Side-chain preferences of a minibinder against a RelE/ParE family toxin

A methionine on a target helix, reached by aromatic side chains from two binder helices, is the most distinctive residue of this site. The target is a type II toxin-antitoxin system RelE/ParE family toxin from a Candidatus Woesearchaeota archaeon, possibly one domain of it, and the binder has 93 residues. All structures and binding effects described here are computed, not measured.

Target sequence: MFSLELSSHAIRFLNKADKALAKRIMERIKRLTENPYPSEMVRIENRKEKVYRIRVGDYRVLYTVDLPIIYILDIDKRESIYHK

Starting binder sequence: NKERERRRIVLSLRERFLALAEAAERGEKIDEDAAWDLLMEIFREEFNFRRELRKASGSESSEDIREAKRQLRELINLFFEFYDKFFDEEAEQ

Predicted complex (target, then binder):
């Protein structure tokens, strides 16, 4: 069984998000404590640390695995639109 | 005294969780939003202890901060077990 640690960004996101959305994201994050490498996860290449990503609706969760801890690095919306 | 304050924070969160868990075991209906808010408080304080530990690097208080952090991490795991038991829809008939 793995333990969760959340970054400040992840905590702020979950506190500000609609509770239904936040609960959905947390449920998927909790499932990482049972299986940190679900079939839908993507490893992000070319980094010193092994960083993984899963999707929850329109959102992405970035995390690392350092047994027995899963560290949630960030939660953000899938699509970024840059406007000037 | 910061060590005493940290112990009081951990104890308060633990007692609030135990109260929810005991009420659920008695068959009382638990407000899911209140349970969620408590979990987020635990995550916030666990992060605060991690931040404090980084500032205390190599100081004599770092062991006390690590212990408080470990206790909140254990509480988070207990909370997940509680949440699965009482808010999992698979128990519906």
């Amino acid at each position: 069984m793995f333990s969760l640690e959340l970054s400040s960004h992840a905590i702020r996101f979950l506190n500000k998000a609609d509770k239904a959305l936040a609960k959905r994201i947390m449920e998927r994050i909790k499932r990482l404590t049972e299986n940190p490498y679900p079939s839908e996860m993507v490893r992000i290449e070319n980094r010193k640390e092994k960083v993984y990503r899963i999707r929850v609706g329109d959102y992405r969760v970035l995390y690392t695995v350092d047994l027995p801890i899963i560290y949630i690095l960030d939660i953000d919306k899938r699509e970024s639109i840059y406007h000037k | 005294n910061k060590e005493r304050e940290r112990r009081r924070i951990v104890l308060s969160l633990r007692e609030r969780f135990l109260a929810l868990a005991e009420a659920a075991e008695r068959g009382e209906k638990i407000d899911e939003d209140a349970a969620w808010d408590l979990l987020m408080e635990i995550f916030r304080e666990e992060f605060n202890f991690r931040r404090e530990l980084r500032k205390a690097s190599g100081s004599e208080s770092s062991e006390d901060i690590r212990e408080a952090k470990r206790q909140l991490r254990e509480l988070i795991n207990l909370f997940f077990e509680f949440y699965d038991k009482f808010f999992d829809e698979e128990a519906e008939q």

That methionine, M26, forms a hydrophobic patch with the target's L4, L6, I11 and L14, bordered by K19, K23 and K30 and by a strand carrying E5. The binder meets it with W36, M40, F43 and F47 from helix 2 and F80 from helix 3. Each variant is built on the best design so far, called the template, and compared with it. All changes are in the binder.

(1) With M40S/R44W, the modelled interaction becomes far weaker, and no reliable pose is found. In the template, M40 rests on the target's L14, while R44 only grazes I11 and N15. Serine may leave a gap over L14, and tryptophan may crowd the neighbouring surface, but the two effects cannot be separated.

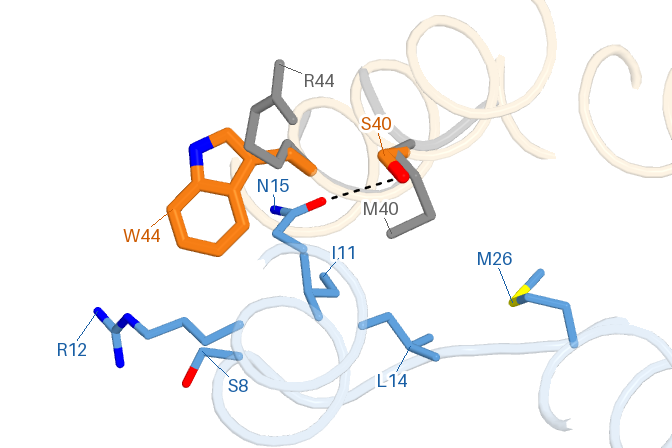
M40S/R44W near the target's I11, L14 and N15, with old side chains in gray, new ones in orange and target residues in blue. Each close-up shows one of several predicted models, with close polar atoms joined by dashes; the text goes by what most predictions agree on, which may be fewer bonds.

(2) D33Q/R73M greatly weakens the predicted interaction and leaves the binder without a dependable placement. D33 ordinarily lies against the target's K19 and forms a salt bridge with K23, and R73 lies against S3. Both replacements remove a charge, so lost electrostatic attraction is a possible cause.

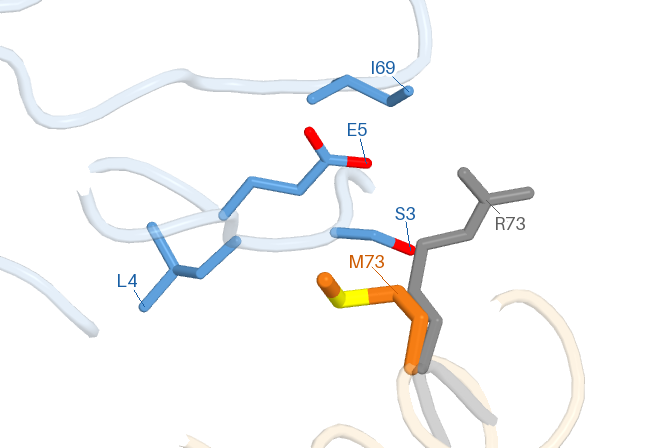
R73M, laid onto the earlier design's pose, beside the target's S3, L4, E5 and I69.

(3) F47Y/K69M leaves the modelled interaction essentially unchanged. Y47 covers the target's S8 and I11 as the phenylalanine does, whereas M69 gives up the lysine's salt bridge to E5. That bridge seems dispensable here, perhaps because the binder's R50 also pairs with E5. The template stays as it is.

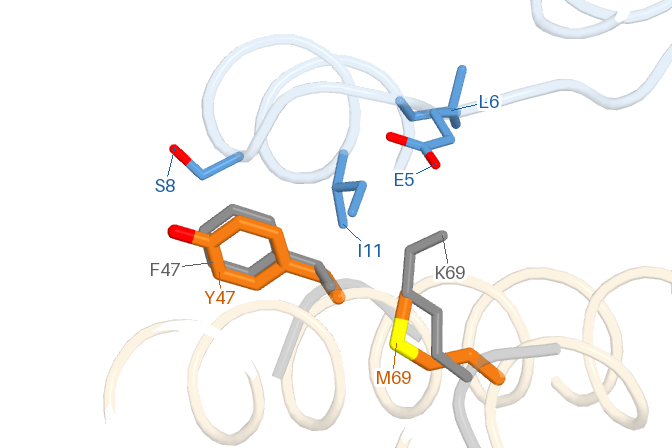
F47Y/K69M with the target's E5, L6, S8 and I11.

(4) For R44Q/D84E, the modelled interaction gets stronger, and this variant becomes the template. R44 brushes the target's I11 and N15, and Q44 brushes only I11. D84 forms a salt bridge with K30 and sits near the like-charged E34, while E84 makes only slight contact with K30. These contacts do not explain the gain.

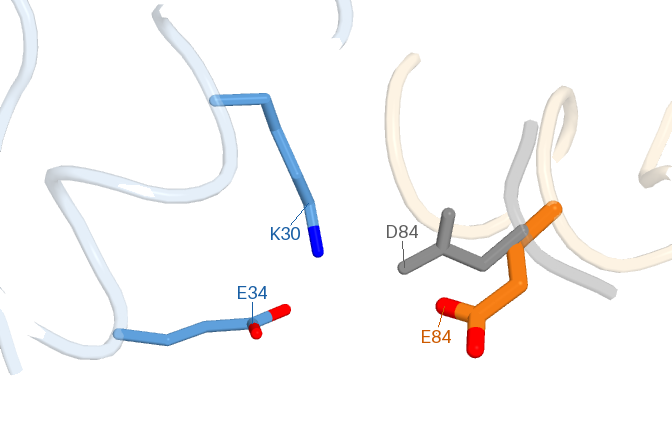
D84E beside the target's K30 and E34.

(5) W36Y/F43L makes the predicted interaction much weaker, with no trustworthy pose. The template's W36 spreads across the target's K19, A22, K23 and M26, and its F43 sits among L4, L6, I11 and M26. Shrinking both side chains at once plausibly leaves the hydrophobic patch poorly covered, although either change could be the main cause.

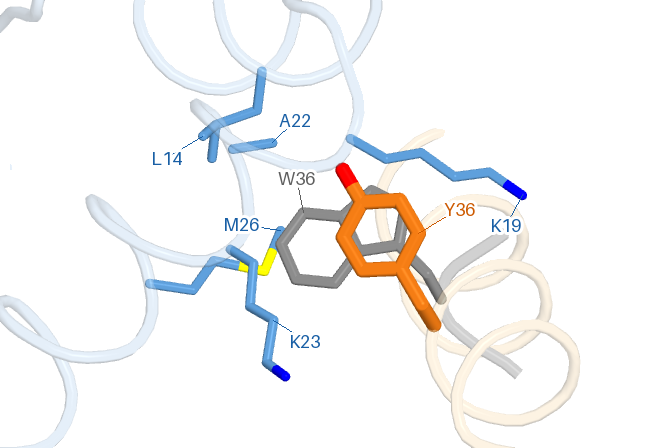
W36Y with the target's L14, K19, A22, K23 and M26.

(6) A large fall in predicted strength follows D33N/F43M. N33 still lies against the target's K19, but offers K23 a hydrogen bond in place of a salt bridge. M43 keeps L6 and M26 while losing L4 and I11, and the binder's M40 also slips off I11. Thinner packing in this combination and the missing charge may both contribute.

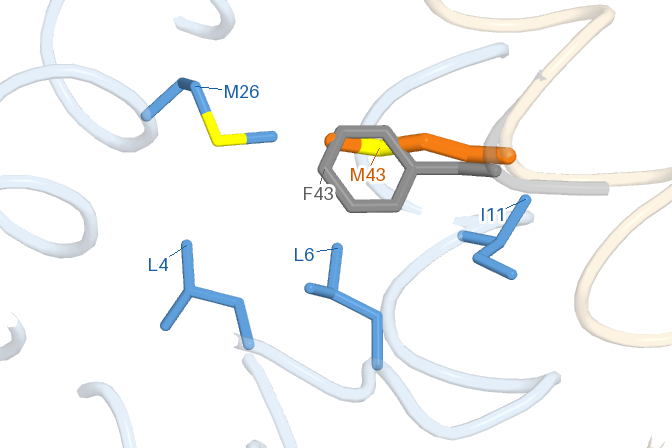
F43M among the target's L4, L6, I11 and M26.

(7) F47Y/R73H strengthens the modelled interaction, and both changes are carried forward. Y47 preserves the contacts with the target's S8 and I11. Where R73 hardly reaches S3, H73 lies against S3 and E5 and hydrogen bonds to E5, and the binder's E46 now also rests on E5. A compact polar ring seems to suit this strand. Since F47Y brings no net gain in variant 3, histidine is the likelier source, though it is not tested alone.

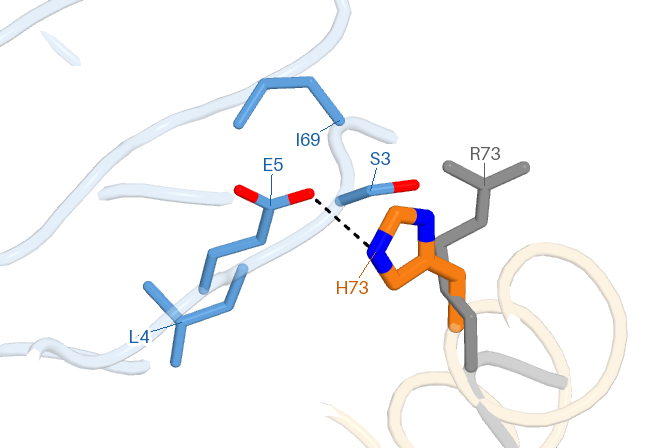
R73H beside the target's S3, L4, E5 and I69.

(8) E46G/S57T makes no appreciable difference to predicted binding, and the template is retained. Glycine removes both the packing against the target's E5 and the repulsion from it, which may offset each other. Loop position 57 has no lasting target contact with either residue. Elsewhere, the binder's D33 takes over from D37 in pairing with K19, L39 reaches M26, Y47 trades I11 for S7, and R50 stops packing against E5.

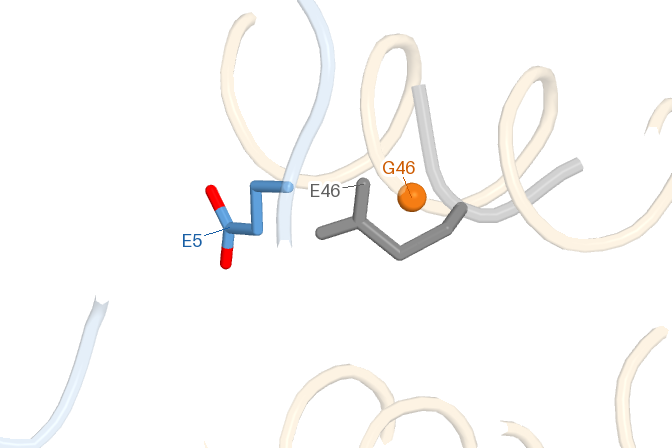
E46G next to the target's E5.

(9) With M40K/K69Y, the modelled interaction is far weaker and no convincing pose emerges. The template's M40 covers the target's I11 and L14, and its K69 pairs with E5. Because that bridge can be spared in variant 3, suspicion falls on the charge placed against hydrophobic side chains at position 40. This reading agrees with the serine variant, although the bulk of Y69 may also interfere.

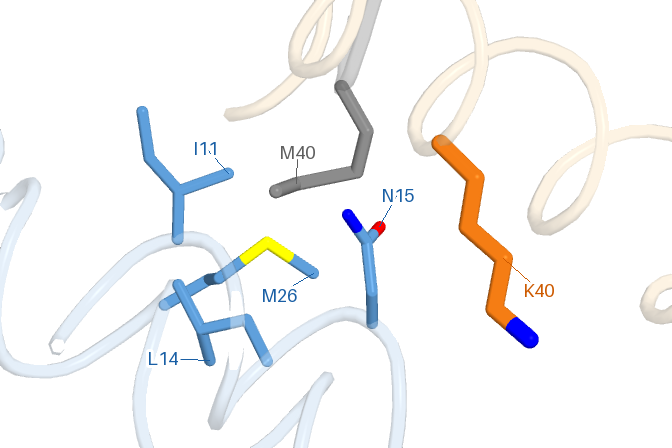
M40K with the target's I11, L14, N15 and M26.

(10) W36E/F80V also weakens the predicted interaction severely, and the binder finds no settled position. The template's W36 covers the target's K19, A22, K23 and M26, while F80 reaches L4, M26 and K30 from helix 3. Glutamate could in principle pair with the lysines, but neither it nor valine offers a broad nonpolar face. Losing both rings around M26 is the probable cause.

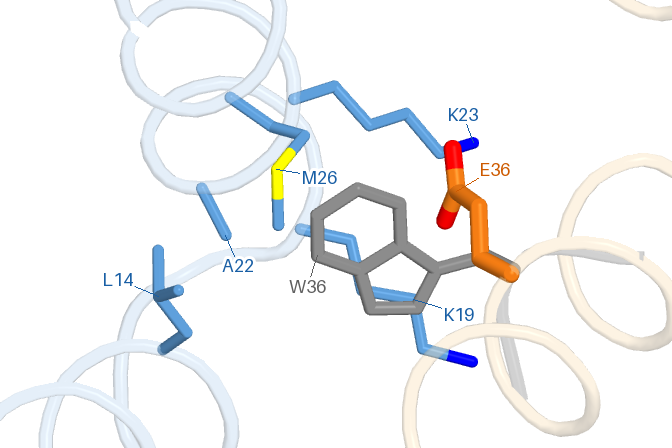
W36E, laid onto the earlier design's pose, with the target's K19, A22, K23 and M26.

(11) The modelled interaction gets weaker with E32D/E46R. D32 keeps the salt bridge to the target's K23 but no longer packs against it. R46 replaces repulsion from E5 with a salt bridge and adds a hydrogen bond to the L4 backbone, yet the binder's H73 loses both its packing and its hydrogen bond with E5. An attractive new pairing may therefore cost more than it supplies when it displaces an existing one.

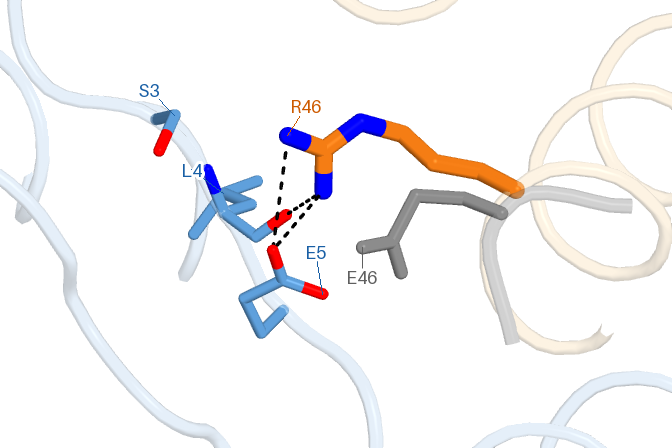
E46R beside the target's S3, L4 and E5.

(12) W36I/Y47L produces a much weaker predicted interaction. I36 retains the target's K19 and M26 but misses A22 and K23, while L47 touches S8, I11 and now R12. The binder shifts: F43 moves from L4 and M26 to L14, M40 leaves I11, E46 arrives there, and L39 meets M26. The smaller aliphatic side chains apparently fail to hold helix 2 where the rings hold it.

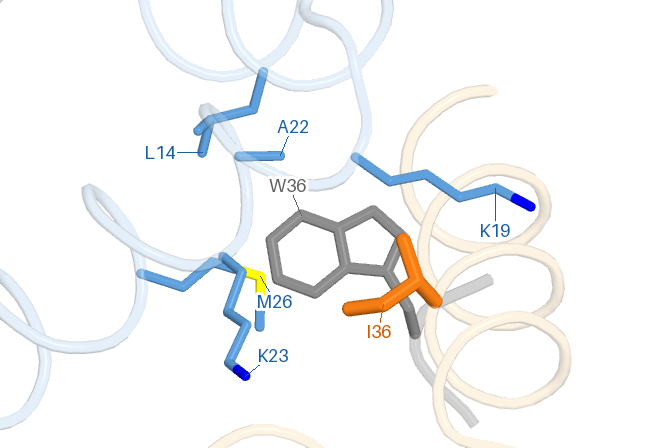
W36I with the target's L14, K19, A22, K23 and M26.

(13) Under D37N/E46F, the modelled interaction weakens sharply. N37 only skims the target's K19, with which D37 forms a salt bridge. F46 rests on E5 without the glutamate's repulsion, but the binder's H73 loses its hold on E5 and R50 loses its hydrogen bond to the L6 backbone. New contacts of Y47 with S7 and R50 with Y71 evidently do not compensate. As with arginine, a large side chain at position 46 may disturb the polar network along the strand.

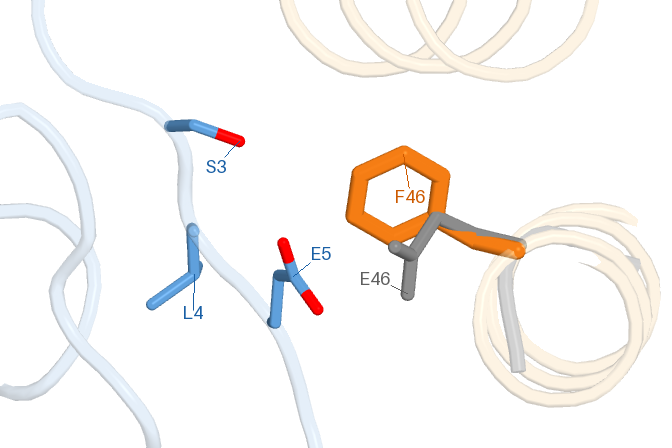
E46F beside the target's S3, L4 and E5.

(14) F43M/N77H holds predicted strength about level and is not adopted. M43 covers the target's L4, L6 and M26, as F43 does in this template, and also reaches I11. H77 reproduces the asparagine's contact with M1 and its hydrogen bond to the F2 backbone, while the binder's E46 stops packing against E5. Methionine can thus fill position 43, so the loss in variant 6 may reflect D33N or the different template.

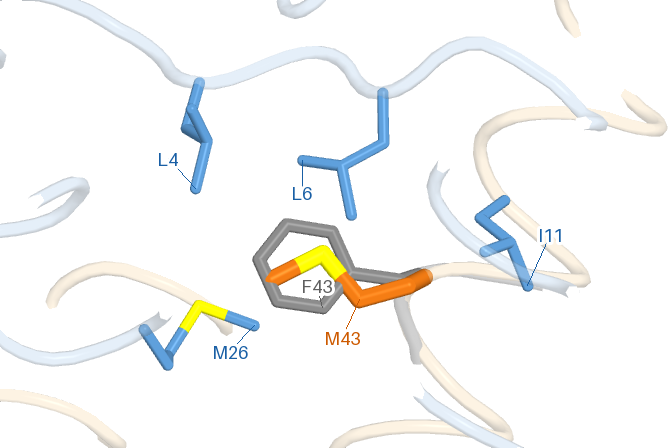
F43M among the target's L4, L6, I11 and M26.

(15) Y83W/E92R gives a stronger modelled interaction and becomes the template. Y83 has no consistent target contact, whereas W83 lies across the target's M26, E27 and K30. The binder's F87 gains K23 and D33 pairs with K19, while E84 is no longer close to E34 and E46 ceases to pack on E5. The larger ring probably helps by extending the covered surface around M26. Position 92 makes no lasting contact before or after, but an effect of its charge reversal cannot be excluded.

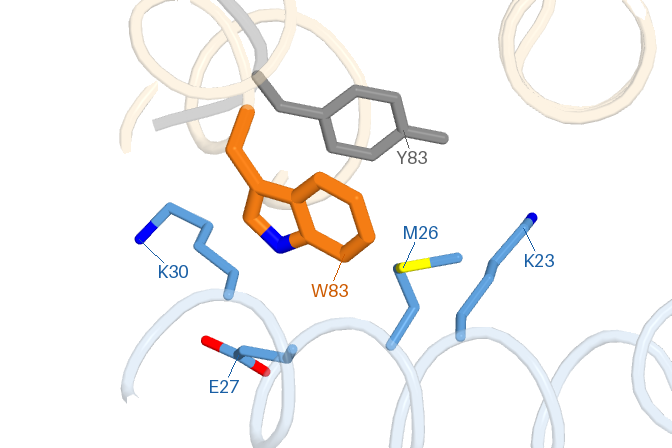
Y83W with the target's K23, M26, E27 and K30.

(16) With W36F/D88I, the modelled interaction stays about the same, so neither change is kept. F36 reaches the target's K19, A22, K23 and M26 just as tryptophan does. I88 touches E27, where D88 has no regular contact, but W83 comes away from M26 and E27. The binder's E32 and E46 gain packing on K23 and E5 respectively, and D33 exchanges its K19 salt bridge for packing. A nonpolar ring smaller than tryptophan appears adequate at position 36 in this setting.

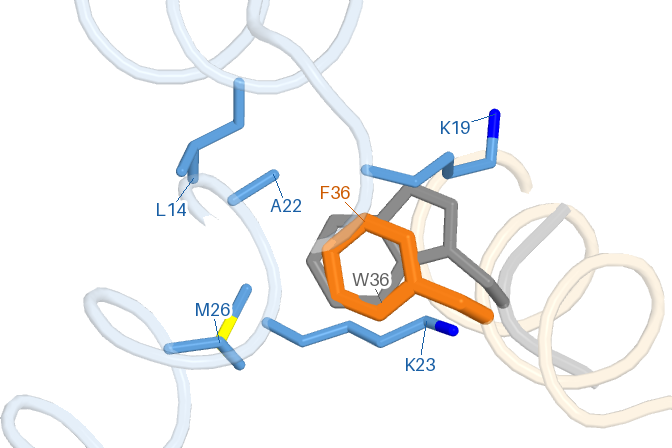
W36F with the target's L14, K19, A22, K23 and M26.

The best design overall is variant 15, which carries R44Q/F47Y/R73H/Y83W/D84E/E92R. Its predicted interaction is far stronger than that of the starting binder, and its interface is modelled with confidence.

Final binder sequence: NKERERRRIVLSLRERFLALAEAAERGEKIDEDAAWDLLMEIFQEEYNFRRELRKASGSESSEDIREAKRQLHELINLFFEFWEKFFDEEARQ

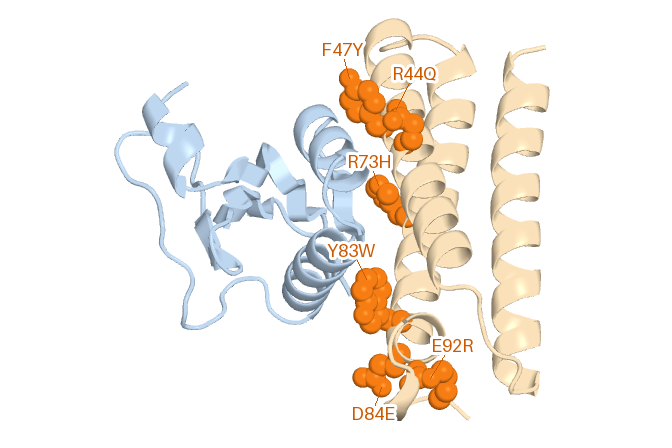
The whole final complex, with the target in pale blue, the binder in pale orange and side chains that differ from the start as orange spheres.

Because the changes come in pairs, preferences at single positions remain inferences. The predictions favor broad nonpolar cover of the target's M26 and the patch beside it. On the binder, this means tryptophan or phenylalanine at 36, methionine at 40, phenylalanine or sometimes methionine at 43, tyrosine or phenylalanine at 47, phenylalanine at 80 and tryptophan at 83.

Around this core, the predictions favor acidic binder residues at 32, 33 and 37, facing the target's K19 and K23. Along the target's strand, they favor R50 and H73 engaging E5, with R50 and asparagine or histidine at 77 hydrogen bonding to the backbone of L6 and F2 respectively. The changes to avoid are polar or charged side chains at 40, non-aromatic ones at 36, small ones at 80, neutralizing D33 or D37, and large residues at 46 that draw H73 away from E5.